Designing an antibody against an EFG/EF2 domain-containing protein

A phenylalanine in a strand, flanked by valine and glutamate, is the landmark of this site, with acidic residues and greasy helical surfaces nearby. The target is a translation elongation factor EFG/EF2 domain-containing protein from Actinomycetes, possibly just one domain of it, and the binder is an antibody Fv. Every structure and outcome here is a model's prediction, so experiments could tell a different story.

Target sequence: MTEPRRFPPHPIRGVHVLRVPRGNCAPYINVTLDFEPAPEGFVFEAVDGVLDDWEWPEDVPSFLNHLVAGIEEELRHEDYGVVVATRAVLRHARAHQVDSGEYSFMLGGKYAVQEALGRAFGLTRRERGLH

Starting design: VH: EVQLVESGGGLVQPGGSLRLSCAASGFTFRRYTMHWVRQAPGKGLEWVASILVPIGAASYADSVKGRFTISADTSKNTAYLQMNSLRAEDTAVYYCARGGSKRAFIINNLYLAYWGQGTLVTVSS VL: DIQMTQSPSSLSASVGDRVTITCRASQSVSFNYVAWYQQKPGKAPKLLIYSTSSLASGVPSRFSGSRSGTDFTLTISSLQPEDFATYYCQQNSGFLVLTFGQGTKVELK

Computed backbone of the complex, before any changes:
């Protein structure tokens, strides 16, 4: 058995996921995450002030839970074969009242992991086999 | 030194209301999470409510949702628990606690590093 | 709805014994971290272990925490007279949502 790779192998910072709807019913996604090595397991943190401009604090629990769920679900995808030892740090998040929601934040988490894996190991650039 | 001092407990009739206070000192109050945990006589610990002080986002146990409200006043370094429509099963010692993280928002690894000594709420006819 | 099942509910032990308490999450929504608390009669709980295995400040090294799958374990390597107390595990099961185990009472044999 080859040695399992730890994610992330080194700090991966400034992972920005931006999706802006263009005449389709696509979700608005705008999150920026850092992925840092942790001794074990998974921790999710946010920097001070990241949500200060958020107009609807009541949405924060649901949106962030779905962001975290998206991150964790993507990291568990067996094709990557990584050992999760990760501190995810939310640096920026923005929502659109109409085009953002639980699903958009879940997608934001998944896309952020895909980008970070690409930076670490080149995994996200392989479109074949991910369908 | 971190200190948390609960007050406002007492005897109240079923259907009544009571407001608990948790006065905090020794840390930057606006940067942490605050929590209420209760313990009925002879029973275990039960989480009641939590608030993320910087933005006021709150969560509640199902047993109190719609009846209890957690809040925080950063000008007074005080967290509150407004308890309405009280029932006999709400009888407990109520502890306030502060989250342990030095960062403002830990979402899946919250733990309660500091506890007050509790205040007794008795709901009885 | 996440539950923490703690076992045993009580145990009797002598000073010097090795004591092991287990806490199992009923379902995982995320990668789990567990905290452990000690509570003596008439006192507030005290944090012992955070993040599954990290000792809180001032906690003796005879306390340790570990994990195997969904099972989390608190171990006291050599029980001392001051360790007779009730112990609780706790998980952060969602944004600002906490769940406690039912408790384990450790009594002098």
């Amino acid at each position: 058995m080859t040695e399992p790779r730890r994610f992330p192998p080194h700090p991966i910072r400034g992972v920005h996921v931006l999706r802006v709807p263009r005449g389709n019913c696509a979700p608005y996604i705008n999150v920026t995450l850092d992925f840092e090595p942790a001794p074990e397991g998974f921790v999710f943190e946010a920097v001070d002030g990241v949500l200060d401009d958020w107009e609807w604090p009541e949405d924060v629990p649901s949106f962030l839970n779905h962001l975290v769920a998206g991150i964790e679900e993507e990291l568990r995808h067996e094709d990557y074969g990584v050992v999760v030892a990760t501190r995810a740090v939310l640096r920026h998040a923005r929502a659109h009242q109409v085009d953002s929601g639980e699903y958009s934040f879940m997608l934001g988490g998944k896309y952020a992991v895909q980008e970070a894996l690409g930076r670490a190991f080149g995994l996200t650039r392989r479109e074949r086999g991910l369908h | 030194e971190v200190q948390l001092v609960e007050s406002g407990g007492g005897l109240v009739q079923p259907g009544g209301s009571l407001r608990l206070s948790c006065a905090a000192s020794g840390f930057t109050f606006r940067r942490y999470t605050m929590h209420w945990v209760r313990q009925a006589p002879g029973k275990g610990l039960e989480w009641v409510a939590s608030i993320l002080v910087p933005i006021g986002a709150a969560s509640y146990a199902d047993s109190v949702k719609g009846r209890f409200t957690i809040s925080a006043d950063t000008s007074k370094n005080t967290a509150y628990l407004q308890m309405n429509s009280l029932r006999a099963e709400d009888t407990a010692v109520y502890y306030c606690a502060r989250g342990g993280s030095k960062r403002a928002f830990i979402i899946n690894n919250l733990y309660l590093a500091y506890w007050g000594q509790g205040t007794l709420v008795t709901v009885s006819s | 709805d996440i539950q923490m099942t703690q076992s045993p509910s009580s145990l009797s032990a002598s000073v010097g014994d090795r004591v092991t308490i287990t806490c199992r999450a009923s379902q995982s929504v995320s990668f789990n971290y567990v905290a452990w608390y000690q509570q003596k009669p008439g006192k507030a709980p005290k944090l012992l272990i955070y993040s599954t295995s990290s000792l809180a400040s001032g906690v003796p090294s005879r306390f340790s925490g570990s994990r195997s799958g969904t099972d989390f374990t608190l171990t006291i390597s050599s029980l001392q007279p001051e360790d007779f107390a009730t112990y609780y595990c706790q998980q952060n099961s969602g944004f600002l949502v906490l769940t406690f185990g039912q408790g384990t009472k450790v009594e002098l044999k």

Numbering runs sequentially along each chain. The landmark is target Phe44, and at the outset the heavy-chain CDR-H3 loop lies along its strand. The starting design is our first lead.

1. How does predicted affinity change with heavy-chain R103F and F105N plus light-chain F31Y? It falls sharply. In the lead, heavy-chain Arg103 forms a salt bridge with target Glu45, heavy-chain Phe105 rests on target Ala46 and Val50, and light-chain Phe31 nestles against target Phe42, Glu72, Arg76 and Val84. The variant has no reliable pose. Losing a charge pair and a greasy contact together could explain that, but we cannot single out a substitution.

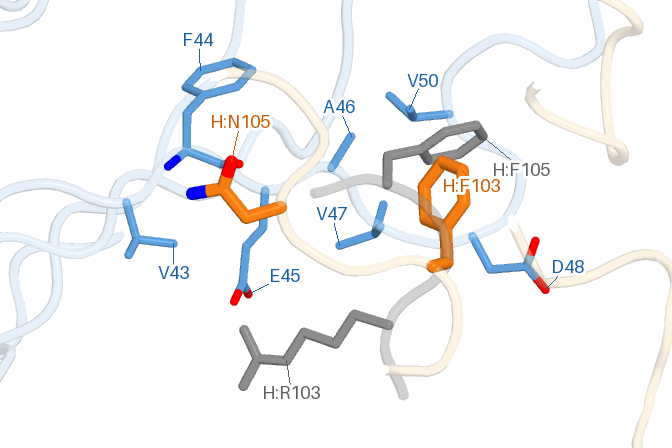
Heavy-chain F105N and R103F, laid onto the earlier pose near target Glu45, Ala46 and Val50, with old side chains gray, new ones orange and target residues blue. Each close-up shows one of several predicted models, with close polar atoms joined by dashes; the text goes by what most predictions agree on, which may be fewer bonds.

2. Is light-chain S30K an upgrade? No, it is predicted to be more of a sidegrade. The serine in CDR-L1 only grazes target Glu72 and Arg76, and the lysine finds no lasting partner. A charge at the rim presumably adds little unless it pairs with something. We keep the lead.

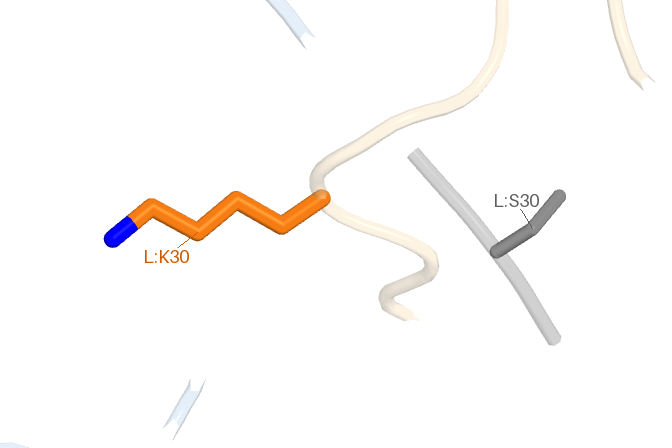
Light-chain S30K, with the old binder laid onto the new pose and no target residue near enough to draw.

3. Is there any binding benefit from heavy-chain R31N with light-chain S28A and F95Q? None; the set is a large predicted liability. Heavy-chain Arg31 pairs with target Asp48, while light-chain Ser28 merely brushes target Arg76. Light-chain Phe95, in CDR-L3, covers target Val60, Pro61 and Leu64, a nonpolar helical patch that should suit glutamine poorly. The design cannot be placed with confidence, and either the lost ring or the lost charge might be responsible.

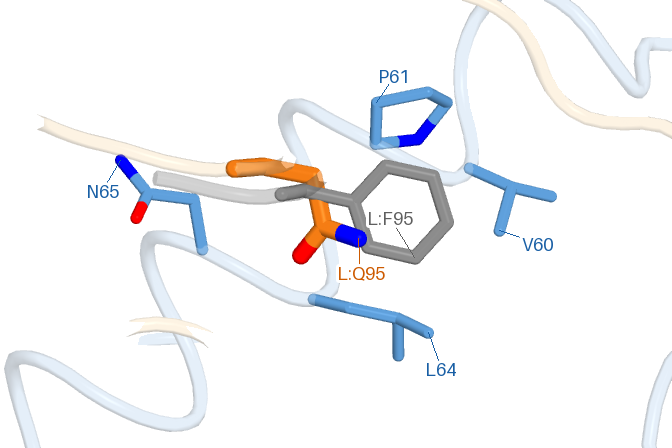
Light-chain F95Q beside target Val60, Pro61, Leu64 and Asn65.

4. With heavy-chain I55V and A104R, does the antibody bind less or more avidly than the current lead? More avidly, by prediction. In CDR-H3, Ala104 hardly reaches the target, whereas Arg104 forms salt bridges with target Glu36 and Glu45 and lies against Val89. Its length and charge seem to suit that acidic pair, despite target Arg87 and Arg91 close by. Heavy-chain Arg103 meanwhile lets go of Glu45. In CDR-H2, the smaller Val55 keeps target Leu51 but loses Val60. Both substitutions carry forward into a new lead.

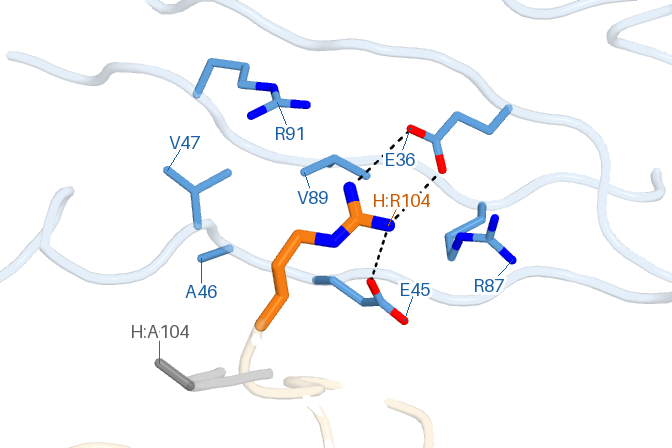
Heavy-chain A104R among target Glu36, Glu45, Arg87, Val89 and Arg91.

5. What would you expect from reversing one of them, with heavy-chain V55I? Expect roughly unchanged binding. Isoleucine regains target Val60 alongside Leu51, yet the extra contact brings no clear gain. Either branched side chain apparently serves, which points to heavy-chain Arg104 as the source of the previous improvement. Val55 stays.

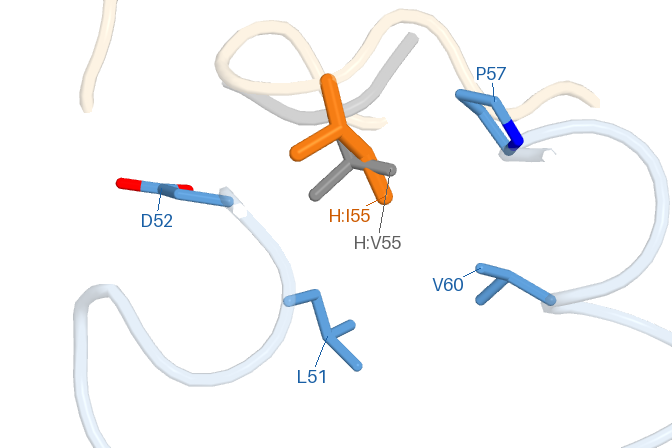
Heavy-chain V55I near target Leu51, Asp52, Pro57 and Val60.

6. True or false: heavy-chain V55I with I107P would favor binding? False; the pair is predicted to disfavor it strongly. Heavy-chain Ile107 leans on target Phe44, and their backbones share a hydrogen bond. Proline has no amide hydrogen to donate and restricts the backbone's shape, so it probably spoils this pairing. No dependable pose emerges, and since V55I is harmless alone, suspicion falls on the proline.

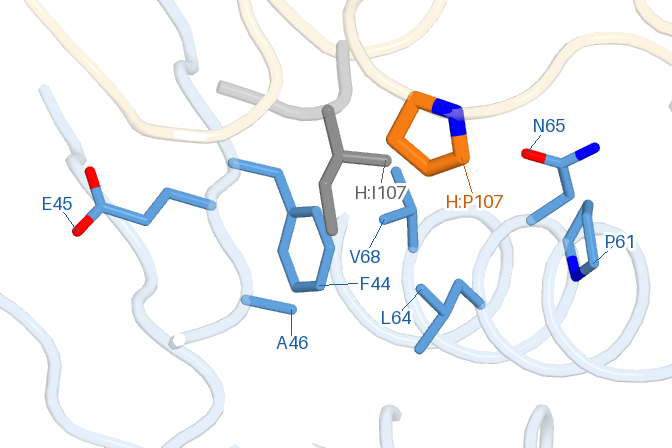
Heavy-chain I107P with target Phe44, Glu45, Ala46 and Leu64.

7. What happens to predicted affinity with heavy-chain R30L and light-chain F31L and Y33F? It falls. Heavy-chain position 30 has no steady contact either way, and light-chain Leu31 keeps the phenylalanine's partners while adding target Arg76. The visible loss is at light-chain position 33. Tyrosine hydrogen-bonds to the backbone of target Glu40 and touches Glu40, Gly41 and Val43, while phenylalanine retains only Val43. The missing hydroxyl is a plausible cause, though it is not tested alone.

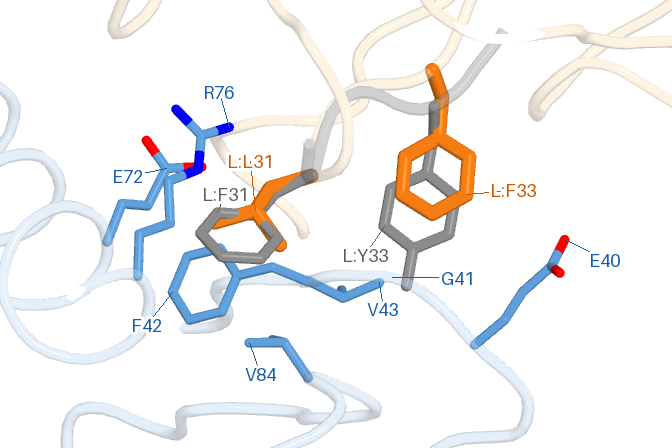
Light-chain F31L and Y33F by target Glu40, Gly41, Phe42, Val43, Glu72 and Arg76.

8. Would you call heavy-chain L52I an upgrade? No, it is a predicted downgrade. Both side chains just skim target Leu51, so the contacts do not explain the loss. Branching closer to the backbone might disturb CDR-H2, but that is conjecture.

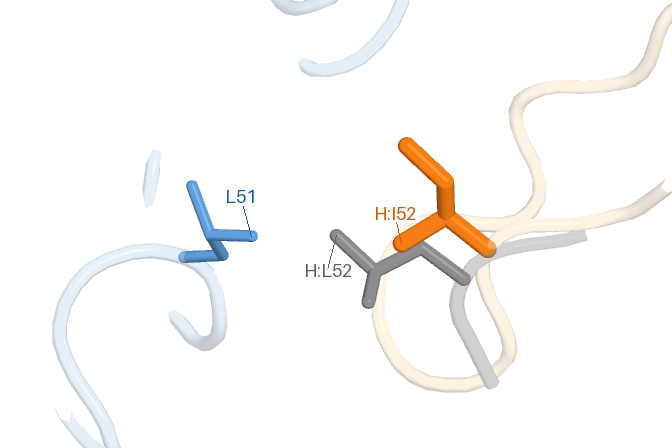
Heavy-chain L52I next to target Leu51.

9. Does binding gain anything from heavy-chain A58G, F105K and N109S? Nothing; together they are a severe liability in the model, which settles on no convincing pose. In the lead, heavy-chain Ala58 and Asn109 lightly touch target Pro61 and Val43, respectively, and heavy-chain Phe105 makes a backbone hydrogen bond with target Ala46. Lysine could keep that bond in principle, but it brings a charge near nonpolar residues, and glycine may loosen CDR-H2. The blame cannot be divided.

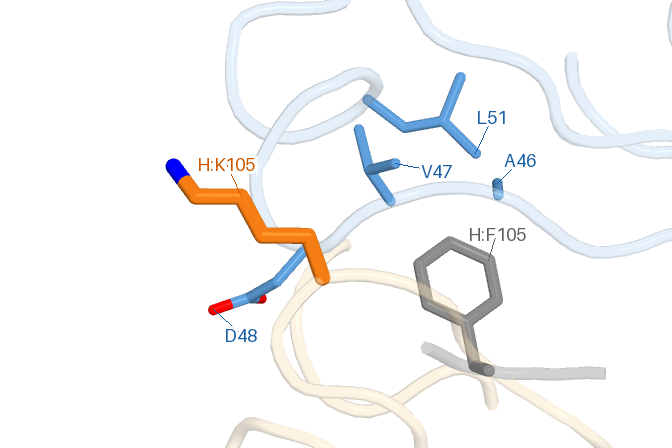
Heavy-chain F105K, laid onto the earlier pose near target Ala46, Val47, Asp48 and Leu51.

10. Does a design with heavy-chain K102R and R104P bind less or more avidly than the current lead? Far less avidly, the model predicts. Heavy-chain Lys102 has no stable partner, and arginine preserves its charge. Proline at 104, however, removes the side chain that bridges target Glu36 and Glu45, and it constrains the loop. That seems the likelier reason why no trustworthy pose is found.

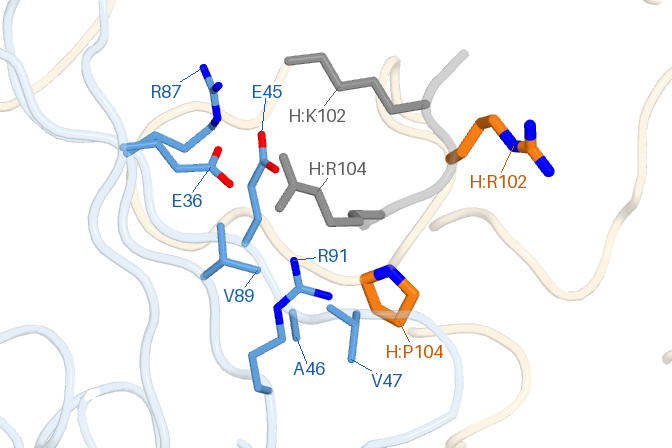
Heavy-chain R104P and K102R, laid onto the earlier pose near target Glu36, Glu45, Arg87, Val89 and Arg91.

11. What should we expect from heavy-chain V55Y, R104F and F105Y? Much weaker binding is likely, by prediction, and the pose becomes uncertain. Phenylalanine at 104 might cover target Val89, but it cannot form salt bridges with the glutamates. The tyrosines add bulk beside target Leu51 and a hydroxyl near target Ala46, and either could contribute.

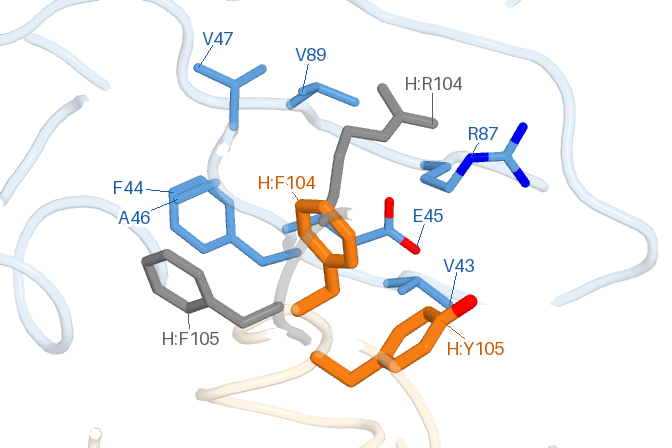
Heavy-chain R104F and F105Y, laid onto the earlier pose near target Glu45, Ala46, Arg87 and Val89.

12. True or false: heavy-chain V55S, R104E and F105Y would favor binding? False; they are expected to disfavor it heavily. Glutamate at 104 might seem a match for target Arg87 and Arg91, but it would also face Glu36 and Glu45. Serine offers target Leu51 little nonpolar surface, and the tyrosine at 105 remains untested alone. Again there is no credible pose. Proline, phenylalanine and glutamate at 104 all come with other substitutions, but all fit a preference for positive charge there.

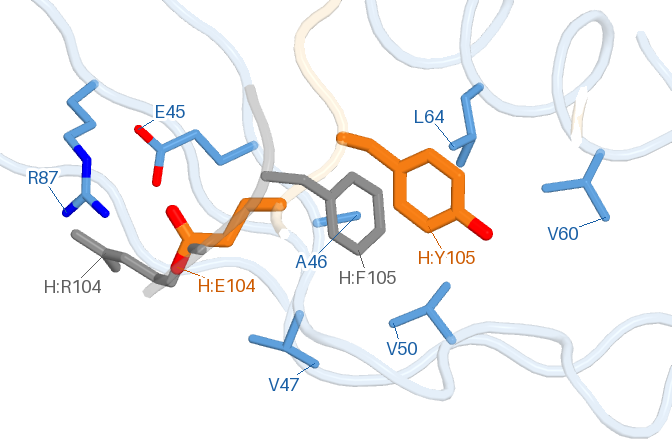
Heavy-chain R104E and F105Y with target Glu45, Ala46, Val50 and Arg87.

13. Where does predicted affinity go with heavy-chain F105I? It rises sharply. The backbone hydrogen bond to target Ala46 persists, and the differences appear elsewhere. Heavy-chain Arg30, in CDR-H1, gains a salt bridge with target Asp48, and heavy-chain Val55 reaches target Pro57 and Val60. Heavy-chain Ala57 loses target Val60, and heavy-chain Asn108 loses its bond to the backbone of target Phe42. Perhaps a compact, branched, nonpolar side chain suits the strand pairing and lets neighboring loops settle closer. This design becomes the current lead.

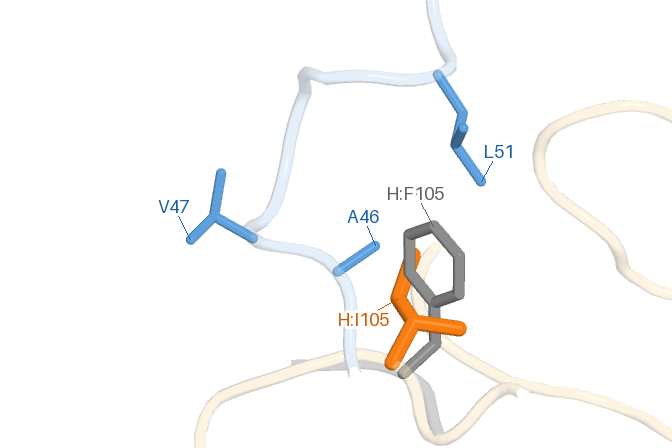
Heavy-chain F105I beside target Ala46, Val47 and Leu51.

14. Do heavy-chain P54S and G99D with light-chain N92Q make an upgrade? Yes, a predicted upgrade. Heavy-chain Ser54 grazes target Asp52, as the proline does, and the other positions have no consistent target contact before or after. Around them, heavy-chain Ile105 now presses on target Ala46, Ala57 recovers target Val60, and Asn108 regains the backbone of target Phe42. In exchange, heavy-chain Val55 loses Val60, Asn108 loses a backbone-to-backbone bond with target Phe44, and Asn109 loses its bond to Phe42. The effect may come through loop shape, with no substitution individually credited. All three join the lead.

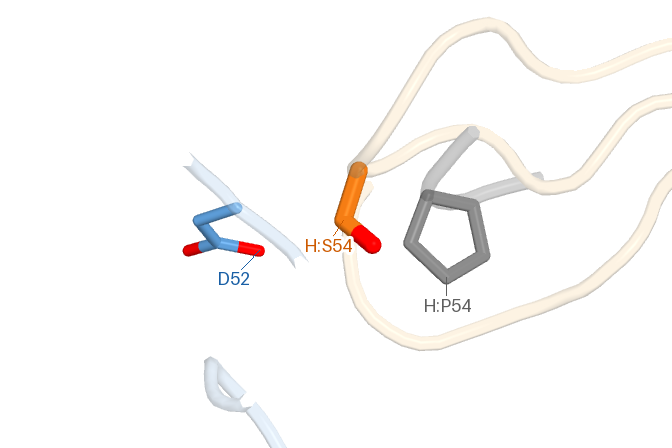
Heavy-chain P54S near target Asp52.

15. Is there any benefit from heavy-chain R103Y and I106M? No benefit and no harm are predicted. Heavy-chain Arg103 has no regular partner in the current lead, and tyrosine only brushes target Asp48. Methionine at 106, like isoleucine, scarcely meets target Phe44. Both positions seem tolerant because they contribute little directly, and neither substitution is kept.

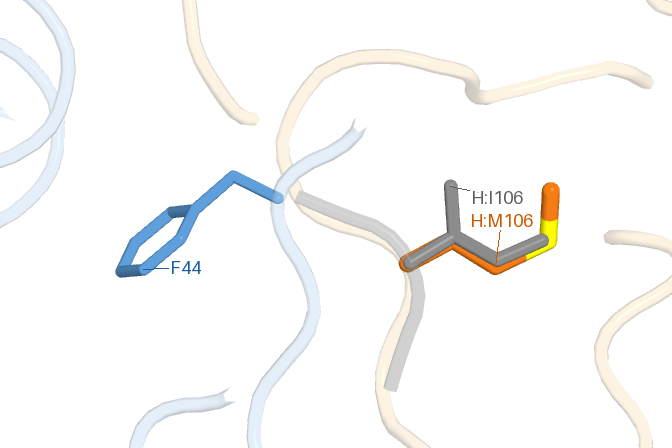
Heavy-chain I106M next to target Phe44.

The best overall is design 14, which carries heavy-chain P54S, I55V, G99D, A104R and F105I and light-chain N92Q. It is predicted to bind far better than the start, with a confidently modelled interface.

Final design: VH: EVQLVESGGGLVQPGGSLRLSCAASGFTFRRYTMHWVRQAPGKGLEWVASILVSVGAASYADSVKGRFTISADTSKNTAYLQMNSLRAEDTAVYYCARDGSKRRIIINNLYLAYWGQGTLVTVSS VL: DIQMTQSPSSLSASVGDRVTITCRASQSVSFNYVAWYQQKPGKAPKLLIYSTSSLASGVPSRFSGSRSGTDFTLTISSLQPEDFATYYCQQQSGFLVLTFGQGTKVELK

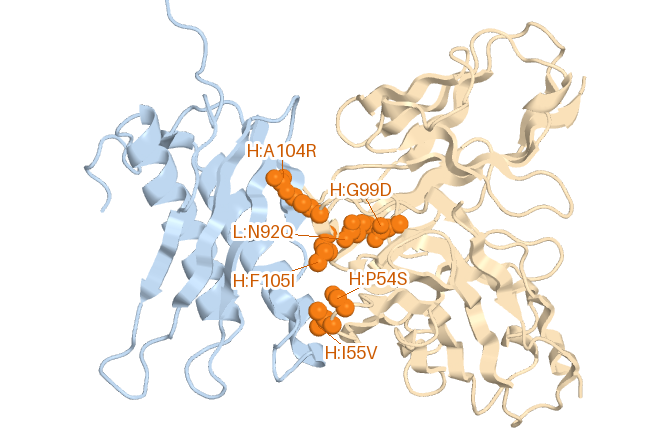
The whole final complex, with the target pale blue, the binder pale orange and side chains that differ from the start as orange spheres.

What, then, does this target want? The predictions favor a CDR-H3 paired with its strand, with heavy-chain Ile105 and Ile107 bonding backbone to backbone with target Ala46 and Phe44, and heavy-chain Asn108 bonding to the backbone of target Phe42 and Phe44. Position 105 does better with isoleucine than with phenylalanine. Positive charge belongs where it finds acidic partners: heavy-chain Arg104 at target Glu36 and Glu45, and heavy-chain Arg30 at target Asp48 and Asp52.

Around this core, the predictions favor nonpolar cover, with heavy-chain Val55 on target Leu51 and Pro57, heavy-chain Ala57 on target Val60 and Pro61, light-chain Phe95 on target Pro61 and Leu64, and light-chain Tyr33 on target Phe42 and Val43. They argue against proline at heavy-chain 107 and isoleucine at heavy-chain 52. More tentatively, since the evidence comes from combined substitutions, they discourage replacing heavy-chain Arg104, putting polar or charged side chains at heavy-chain 105 or light-chain 95, and removing the hydroxyl of light-chain Tyr33.